The target is a bacterial protein annotated as a cinnamoyl ester hydrolase, and the sequence used here may be just one domain of it. Its binding site combines a helical stretch, neighbouring strands and loops. The binder is an antibody Fv whose chains, VH and VL, are each numbered sequentially rather than by an antibody convention.

Target sequence: MPDDVYAACCPCRDMLDLLANKWSALALGALEDGPRRFGSLRTRLEGISPKVLTVTLRKLEEHGLVTREVFAEVPLRVEYELTPLGRDACAPLAHLRTWVESNIHRFPAAA

Starting design: VH: EVQLVESGGGLVQPGGSLRLSCAASGYDFGFNSINWVRQAPGKGLEWMGWIRTYTGGTIYADSVKGRFTFSLDTSKSTAYLQMNSLRAEDTAVYYCARELGGSGLDYWGQGTLVTVSS VL: DIQMTQSPSSLSASVGDRVTITCKASQNVHNWLAWYQQKPGKAPKALIYSASTLQSGVPYRFSGSGSGTDFTLTISSLQPEDFATYYCQQYRTQRYTFGQGTKVEIK

Predicted starting complex, target first:
């Protein structure tokens, strides 16, 4: 079947669901400048719980957007880094983020 | 059709400056990185760095850092390479290349020659 | 930076030959490895990305294999238009590097 996000069977819909998630989008953006450790990501993503960040990073890794690198040190150093595909996915997300930030005054107050 | 066209190459004296342009067409310019790659006569390809068209973020190879600057005019779908303090070893054909979707450098311009000679 | 070393630096072959070019990375690049073809006086042309995926319009006689640090470009039956210089390139990191090139000449 051709790729059609409006078709129920399209795998595009699973990817759209992942990328449209707030924490996925913010995590990818936080990695645009280079690799980060888990704690650095938590600090950057204000308000995220460790459980939610763990699930978010696992999903991004499973979909080929982020790699988890382990360095044999004491204590063990673990870093997360964008894959080339993850770097490319950052472009549409940056446009969305910028539009929201520039237009937030136009949105009515939340009910 | 995706097209990249470099321009602005020419002969320049050591210590001089030159600005190259990379005009892009046939795709949405704001969703990719533009890479600059050069090739000295008879030599291999040397990656010089990239610029993200959606943020303006850049990375430079050590060989050009501090002397060369990438920039954009997104309204013209154009990337620029400003070269300062040029040296004879900067003589090369300069290419721009698009990077999209984890597919490497999938489209390249034809190149523009820069000759640095006294 | 990750260094990319190609072997051989040049080779001579006849039309119809099977040609194999190798590329070794100094560090793991997973499968984020591309191959390019460059004819004299022309811009490089993308052949393969992700180690083994053919770019659109590239003839099926070209194939790529490998992962991690060791990669191979194979031309199954060399044609007259395949005489060129071939480059590998890693894009696993944000600082890209090319191999030094392999020149394929007619015997």
């Amino acid at each position: 079947m051709p790729d059609d996000v409006y078709a129920a069977c399209c795998p595009c819909r699973d990817m759209l669901d992942l990328l449209a998630n707030k924490w996925s989008a913010l995590a990818l953006g936080a990695l645009e400048d280079g690799p980060r450790r888990f704690g650095s990501l938590r600090t950057r993503l204000e308000g995220i719980s460790p459980k939610v960040l763990t699930v978010t990073l696992r999903k991004l890794e499973e979909h080929g957007l982020v790699t988890r690198e382990v360095f044999a040190e004491v204590p063990l150093r673990v870093e997360y880094e964008l894959t080339p595909l993850g770097r490319d996915a950052c472009a549409p997300l940056a446009h969305l983020r910028t539009w929201v930030e520039s237009n937030i005054h136009r949105f009515p107050a939340a009910a | 059709e995706v097209q990249l066209v470099e321009s602005g190459g020419g002969l320049v004296q050591p210590g001089g400056s030159l600005r190259l342009s990379c005009a892009a067409s046939g795709y949405d310019f704001g969703f990719n990185s533009i890479n600059w790659v050069r090739q000295a006569p008879g030599k291999g390809l040397e990656w010089m760095g990239w610029i993200r068209t959606y943020t303006g973020g850049t990375i430079y190879a050590d060989s050009v850092k501090g002397r060369f600057t990438f920039s954009l005019d997104t309204s013209k779908s154009t990337a620029y390479l400003q070269m300062n303090s040029l040296r004879a070893e900067d003589t090369a054909v300069y290419y721009c290349a698009r990077e999209l979707g984890g597919s490497g450098l999938d489209y390249w311009g034809q190149g523009t020659l820069v000759t640095v000679s006294s | 930076d990750i260094q990319m070393t190609q072997s051989p630096s040049s080779l001579s072959a006849s039309v119809g030959d099977r040609v194999t070019i190798t590329c070794k990375a100094s560090q793991n690049v997973h499968n984020w490895l591309a191959w390019y073809q460059q004819k004299p006086g022309k811009a490089p042309k993308a052949l393969i990305y992700s180690a083994s995926t053919l770019q659109s319009g590239v003839p099926y006689r070209f194939s790529g294999s490998g992962s991690g640090t060791d990669f191979t470009l194979t031309i199954s039956s060399l044609q007259p238009e395949d005489f060129a210089t071939y480059y590998c390139q890693q894009y696993r990191t944000q600082r890209y590097t090319f191999g030094q090139g392999t020149k394929v000449e007619i015997k």

On the target, the helical part of the site runs from Pro84 to His95, with Glu32 nearby, while the strands supply Thr67, Arg68, Glu69 and Glu81. Residues marked VH or VL belong to the binder, and unmarked residues to the target.

All structures and outcomes here are computed predictions that have not been verified by measurement. Each design is built on, and compared with, the working design, meaning the best one so far.

Problem. Do VH Phe31Arg and VL Thr93Tyr together leave the binder's affinity intact?

Solution. No, predicted affinity drops, and both substitutions are discarded. In the starting design, VH Phe31 in CDR-H1 rests against Ala91, Pro92 and His95, while VL Thr93 in CDR-L3 only grazes Arg87. The variant cannot be placed reliably on the target, so its contacts are unknown. A charged arginine plausibly suits that largely nonpolar patch poorly, but this pair cannot show which substitution is responsible.

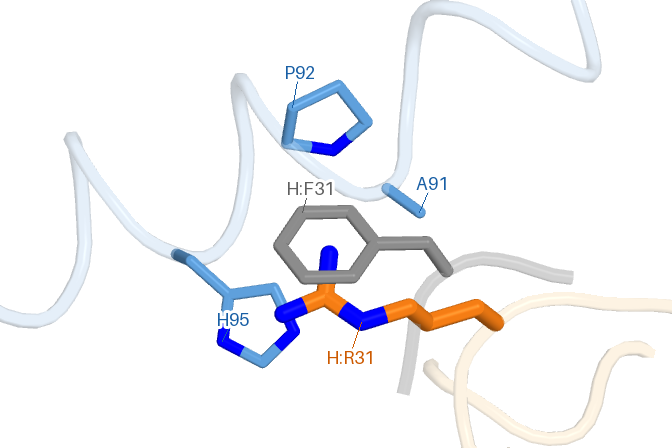
VH Phe31Arg beside Ala91, Pro92 and His95, with the old side chain in gray, the new one in orange and target residues in blue. Throughout, dashed lines are the polar contacts of just the one model drawn; only those that persist from model to model count as bonds in the text.

Problem. How does VL His30Arg change binding to the target?

Solution. It boosts predicted binding and joins the working design. The histidine, in CDR-L1, hydrogen-bonds to Glu69. Arginine forms a salt bridge there instead and also lies against Thr67, so its length and positive charge appear to suit this acidic strand. Elsewhere, the backbone of VH Gly102 gains a hydrogen bond to Asp88.

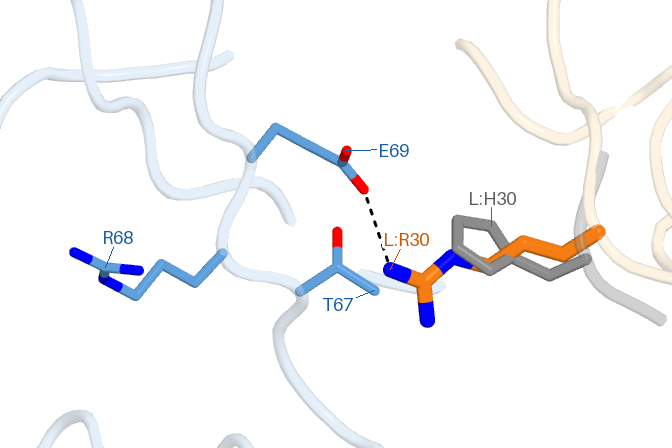
VL His30Arg with Thr67, Arg68 and Glu69.

Problem. Would VH Leu100Phe bind more weakly than the working design, or more strongly?

Solution. Probably neither, as the two are predicted to be roughly equal, and leucine stays. This CDR-H3 leucine only brushes Asp88, whereas phenylalanine leans on it more fully. A nonpolar ring has little to offer a carboxylate, which may be why the added contact brings no benefit.

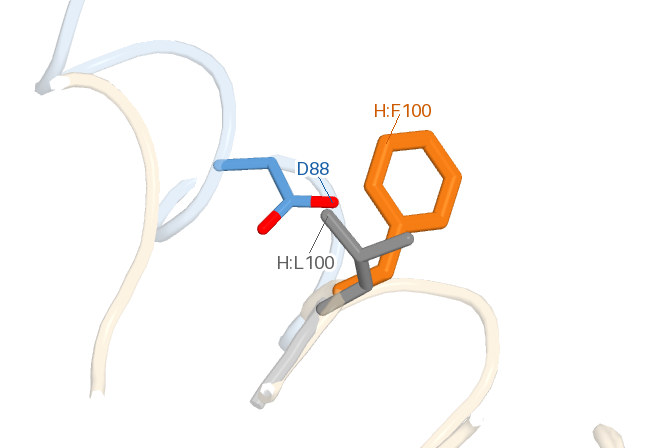
VH Leu100Phe next to Asp88.

Problem. Does VH Leu100Gly preserve affinity?

Solution. Yes, predicted affinity is about the same, and the working design is unchanged. Glycine gives up the light touch on Asp88, and the backbones of VH Gly101 and VH Gly102 lose their hydrogen bonds to that residue. The contacts do not explain why these losses are tolerated. With a larger side chain and none at all faring alike, VH position 100 seems to contribute little.

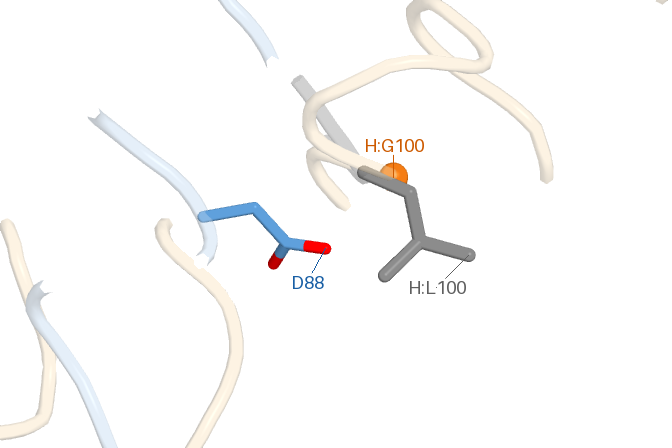
VH Leu100Gly next to Asp88.

Problem. What does VH Phe31Gly do to binding?

Solution. It erodes predicted binding, so phenylalanine stays. Glycine cannot replace the ring's contacts with Ala91, Pro92 and His95, and the binder shifts on the target. VH Gly30 loses its backbone hydrogen bond to His95, VH Arg52 loses its bond to the Glu32 backbone, and VH Tyr54 leaves Cys90.

The shifted binder does bring VH Tyr54 onto Pro92, VH Thr55 onto Ala91 and VL Arg30 into a salt bridge with Glu81, but these evidently fail to compensate. The ring probably helps hold the whole binder in register.

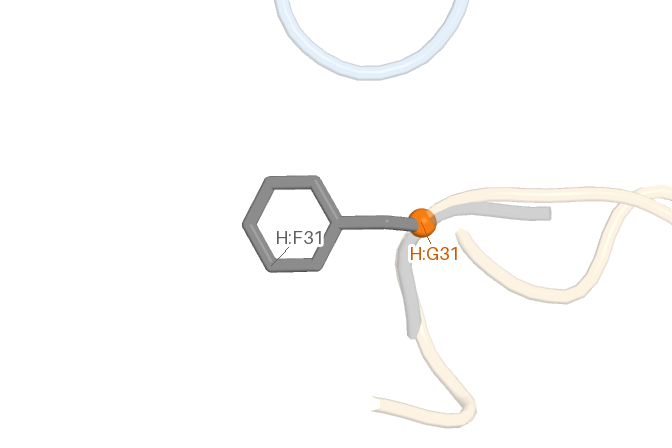
VH Phe31Gly, with the old binder overlaid on the new pose.

Problem. Would VL Thr93Arg bind more weakly or more strongly?

Solution. More strongly, according to the prediction, and arginine is carried forward. Threonine only skims Glu81 and Arg87, while arginine reaches Glu69 and Glu81 and forms salt bridges with both. VL Arg92 also gains a salt bridge to Glu81, and VH Tyr54 a hydrogen bond to Glu32, although VL Arg30 gives up its bridge to Glu69. A long, positive side chain seems well matched to these neighbouring carboxylates.

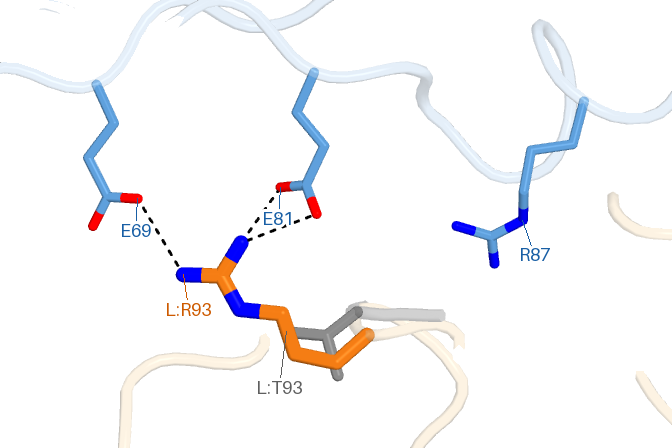
VL Thr93Arg with Glu69, Glu81 and Arg87.

Problem. Does affinity hold with VH Phe31Lys?

Solution. No, predicted affinity falls sharply, and the substitution is dropped. The model no longer finds a dependable arrangement for the complex. Lysine offers a flexible, charged chain where a flat ring covered Ala91, Pro92 and His95. Taken with the glycine result and the earlier pair containing arginine, this suggests that the patch favors nonpolar bulk.

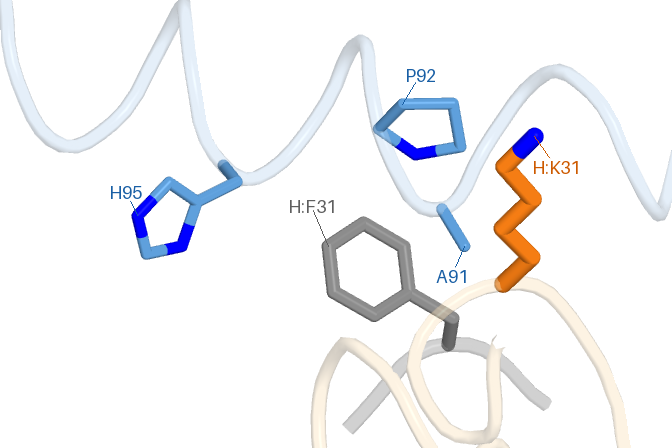
VH Phe31Lys beside Ala91, Pro92 and His95.

Problem. How do VH Tyr54Asn and VH Leu100Glu together affect binding?

Solution. They erode predicted binding severely, and neither is kept. VH Tyr54, in CDR-H2, hydrogen-bonds to Glu32 and lies across Cys90, Ala91, Ala94 and His95, while VH Leu100 sits at the edge of Asp88. The variant has no trustworthy pose to inspect. Asparagine may be too small to cover the helix, and glutamate may repel Asp88, but their effects cannot be separated.

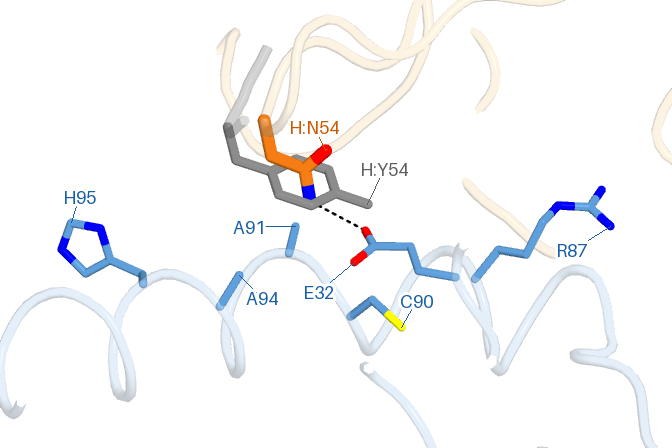
VH Tyr54Asn with Glu32, Arg87, Cys90, Ala91, Ala94 and His95.

Problem. Would VH Tyr54Phe be a weaker or a stronger binder than the working design?

Solution. Much weaker, by prediction, so tyrosine remains. Phenylalanine still meets Ala91, Ala94 and His95, but it has no hydroxyl to bond with Glu32 and it loses Cys90. VH Phe31 comes away from Ala91 and His95, and VH Gly30 loses its bond to His95.

Meanwhile VH Arg52 presses against the like-charged Arg87, and a new hydrogen bond from VL Arg30 to the Arg68 backbone is not enough to offset the changes. The hydroxyl appears to position the ring and, through it, the neighbouring loop.

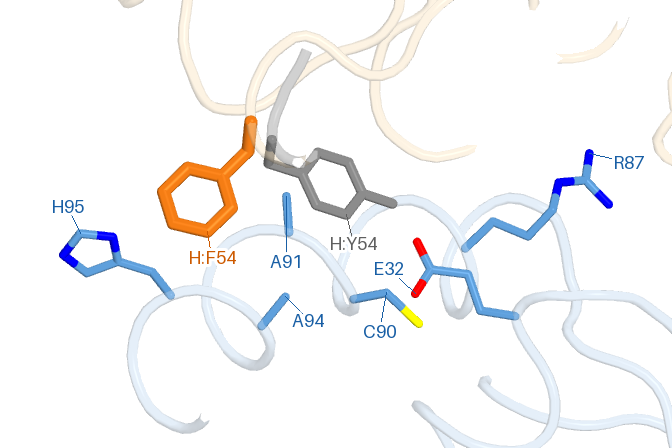
VH Tyr54Phe with Glu32, Arg87, Cys90, Ala91, Ala94 and His95.

Problem. Does VH Thr55Asn leave affinity intact?

Solution. Predicted affinity actually increases, and asparagine enters the working design. This CDR-H2 position trades a faint contact with Ala94 for an equally faint one with Glu32. An amide is a reasonable neighbour for a carboxylate, but such marginal contacts do not account for the gain.

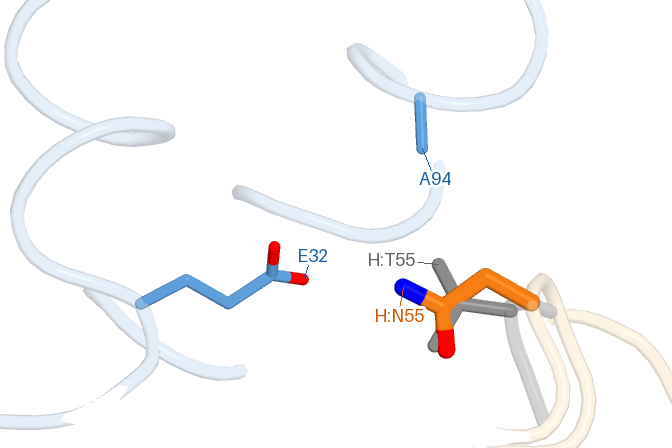
VH Thr55Asn with Glu32 and Ala94.

Problem. What effect does VH Ser103Thr have on binding?

Solution. It leaves predicted binding essentially as it is, and serine stays. Neither residue makes lasting contact with the target from this CDR-H3 position, so the extra methyl group presumably has nothing to engage.

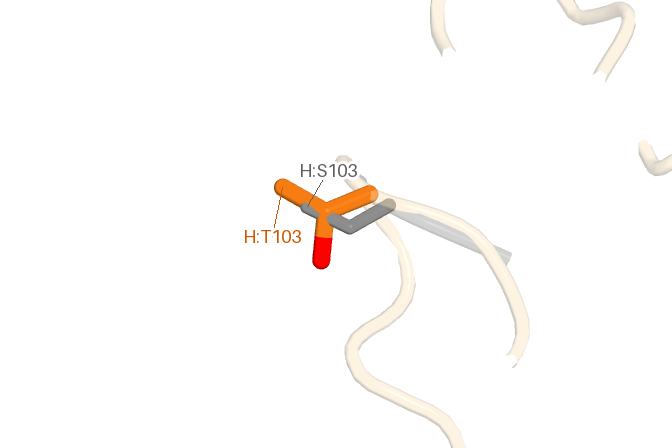
VH Ser103Thr, with no target residue close enough to be drawn.

Problem. Would VH Gly101Tyr combined with VH Gly102Val weaken or strengthen binding?

Solution. Weaken it, the prediction says, so both glycines remain. They sit in CDR-H3, lightly touching Pro84, Leu85 and Asp88. The new tyrosine settles against Pro84, Arg87 and Asp88, and both new residues hydrogen-bond to Asp88 through their backbones.

However, VH Arg52 loses its salt bridge with Glu32, and VL Gln94 loses contact with Arg87. The added bulk may disturb more valuable interactions nearby, though neither substitution can be singled out.

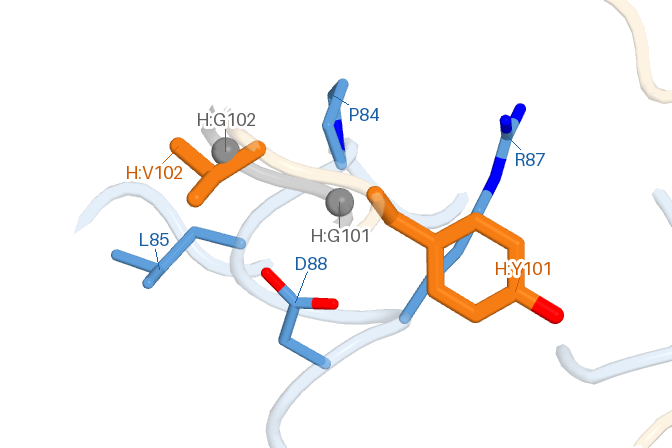
VH Gly101Tyr and VH Gly102Val with Pro84, Leu85, Arg87 and Asp88.

Problem. Is affinity maintained with VL Gln94Glu?

Solution. No, predicted affinity drops steeply, and glutamine is retained. From CDR-L3, glutamine hydrogen-bonds to the Glu32 backbone and rests on Arg87, while glutamate makes only glancing contact with either. The two are nearly the same shape, but glutamate lacks the amide's hydrogen-bond donor and brings negative charge toward Glu32 and Asp33. Those costs probably outweigh any attraction to Arg87.

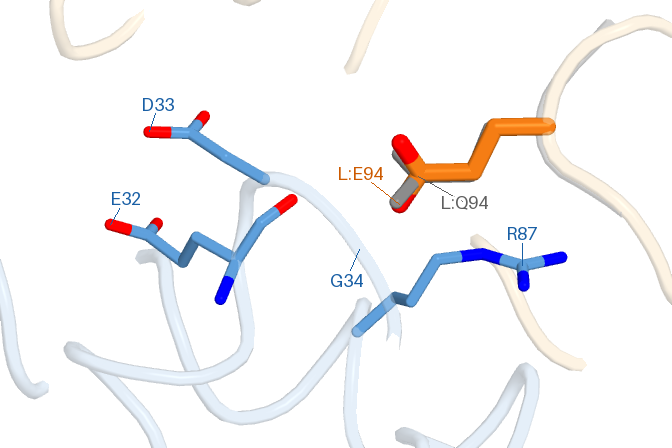
VL Gln94Glu with Glu32, Asp33, Gly34 and Arg87.

Problem. How does VH Tyr54Met alter binding?

Solution. It greatly erodes predicted binding and is set aside. Methionine contacts Ala91, Pro92 and His95 but abandons Glu32, Cys90 and Ala94. VH Phe31 loses Ala91 and Pro92, VH Gly30 loses its bond to His95, and VH Arg52 again approaches the positive Arg87, although VL Arg30 regains its salt bridge with Glu69. The resemblance to the phenylalanine variant suggests that nonpolar contact alone is insufficient here without a polar tip reaching Glu32.

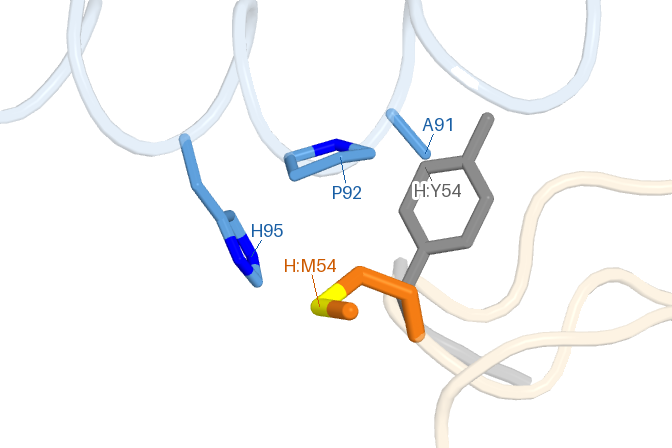
VH Tyr54Met with Ala91, Pro92 and His95, the old binder overlaid on the new pose.

Problem. Would VH Asp106Ala together with VL Asn31Glu bind more weakly or more strongly?

Solution. More strongly in the model, and both are carried forward. Neither position, in CDR-H3 and CDR-L1 respectively, holds a persistent contact with the target before or after. Elsewhere, VH Asn55 gains a hydrogen bond to Glu32 and VL Tyr96 gains one to Arg87, while VH Tyr54 loses contact with His95. The effect is presumably indirect, perhaps through loop shape, and cannot be assigned to either substitution alone.

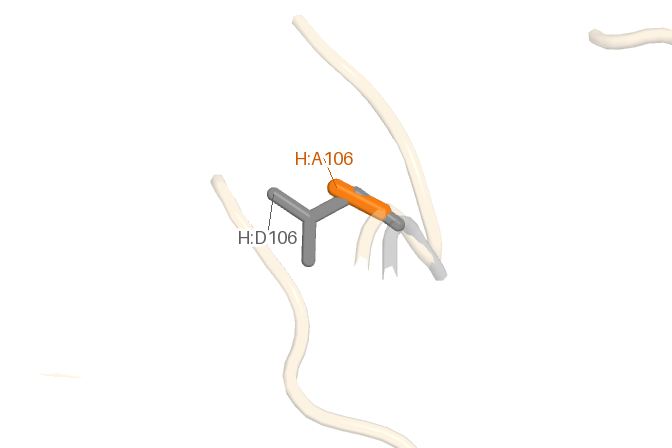
VH Asp106Ala, with no target residue close enough to be drawn.

Problem. Does VH Gly30Arg leave affinity intact?

Solution. Yes, predicted affinity is about level, and glycine stays. This CDR-H1 position bonds to His95 through its backbone, which arginine does equally well. The new side chain adds contact with His95, while VH Tyr54 no longer rests against Glu32, so gain and loss may cancel.

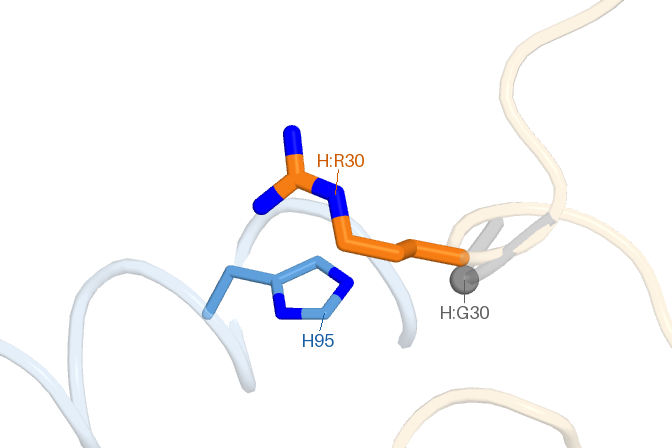
VH Gly30Arg next to His95.

The best design overall carries VH Thr55Asn and Asp106Ala with VL His30Arg, Asn31Glu and Thr93Arg. It is predicted to bind far better than the starting design, and its interface is modelled with confidence.

Final design: VH: EVQLVESGGGLVQPGGSLRLSCAASGYDFGFNSINWVRQAPGKGLEWMGWIRTYNGGTIYADSVKGRFTFSLDTSKSTAYLQMNSLRAEDTAVYYCARELGGSGLAYWGQGTLVTVSS VL: DIQMTQSPSSLSASVGDRVTITCKASQNVREWLAWYQQKPGKAPKALIYSASTLQSGVPYRFSGSGSGTDFTLTISSLQPEDFATYYCQQYRRQRYTFGQGTKVEIK

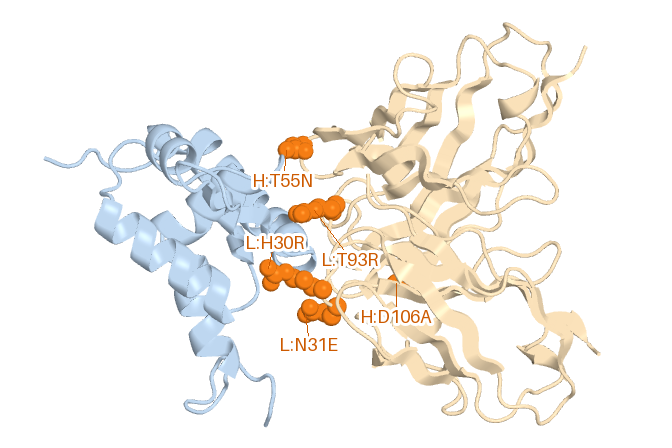
The whole final complex, with the target in pale blue, the binder in pale orange and side chains that differ from the start as orange spheres.

On the helix around Ala91, the predictions favor aromatic cover: phenylalanine at VH 31 against Ala91, Pro92 and His95, and tyrosine at VH 54 across Cys90, Ala91 and Ala94, with its hydroxyl reaching Glu32. Around Glu32 they favor hydrogen-bond donors, supplied by VH Arg52, VH Asn55 and VL Gln94. On the strands they favor arginine, with VL Arg92 and VL Arg93 meeting Glu69, the latter also Glu81, and VL Arg30 lying against Thr67. VL Trp32 and VL Tyr91 cover Pro84 and VL Tyr96 bonds to Arg87, though these were never varied.

The predictions argue against glycine or positive charge at VH 31, replacing the tyrosine at VH 54, negative charge at VL 94, and enlarging VH 101 and VH 102 together. They show little preference among the single substitutions tried at VH 30, VH 100 and VH 103, and added contact is favored only where its chemistry suits the target and the aromatic and polar anchors stay in place.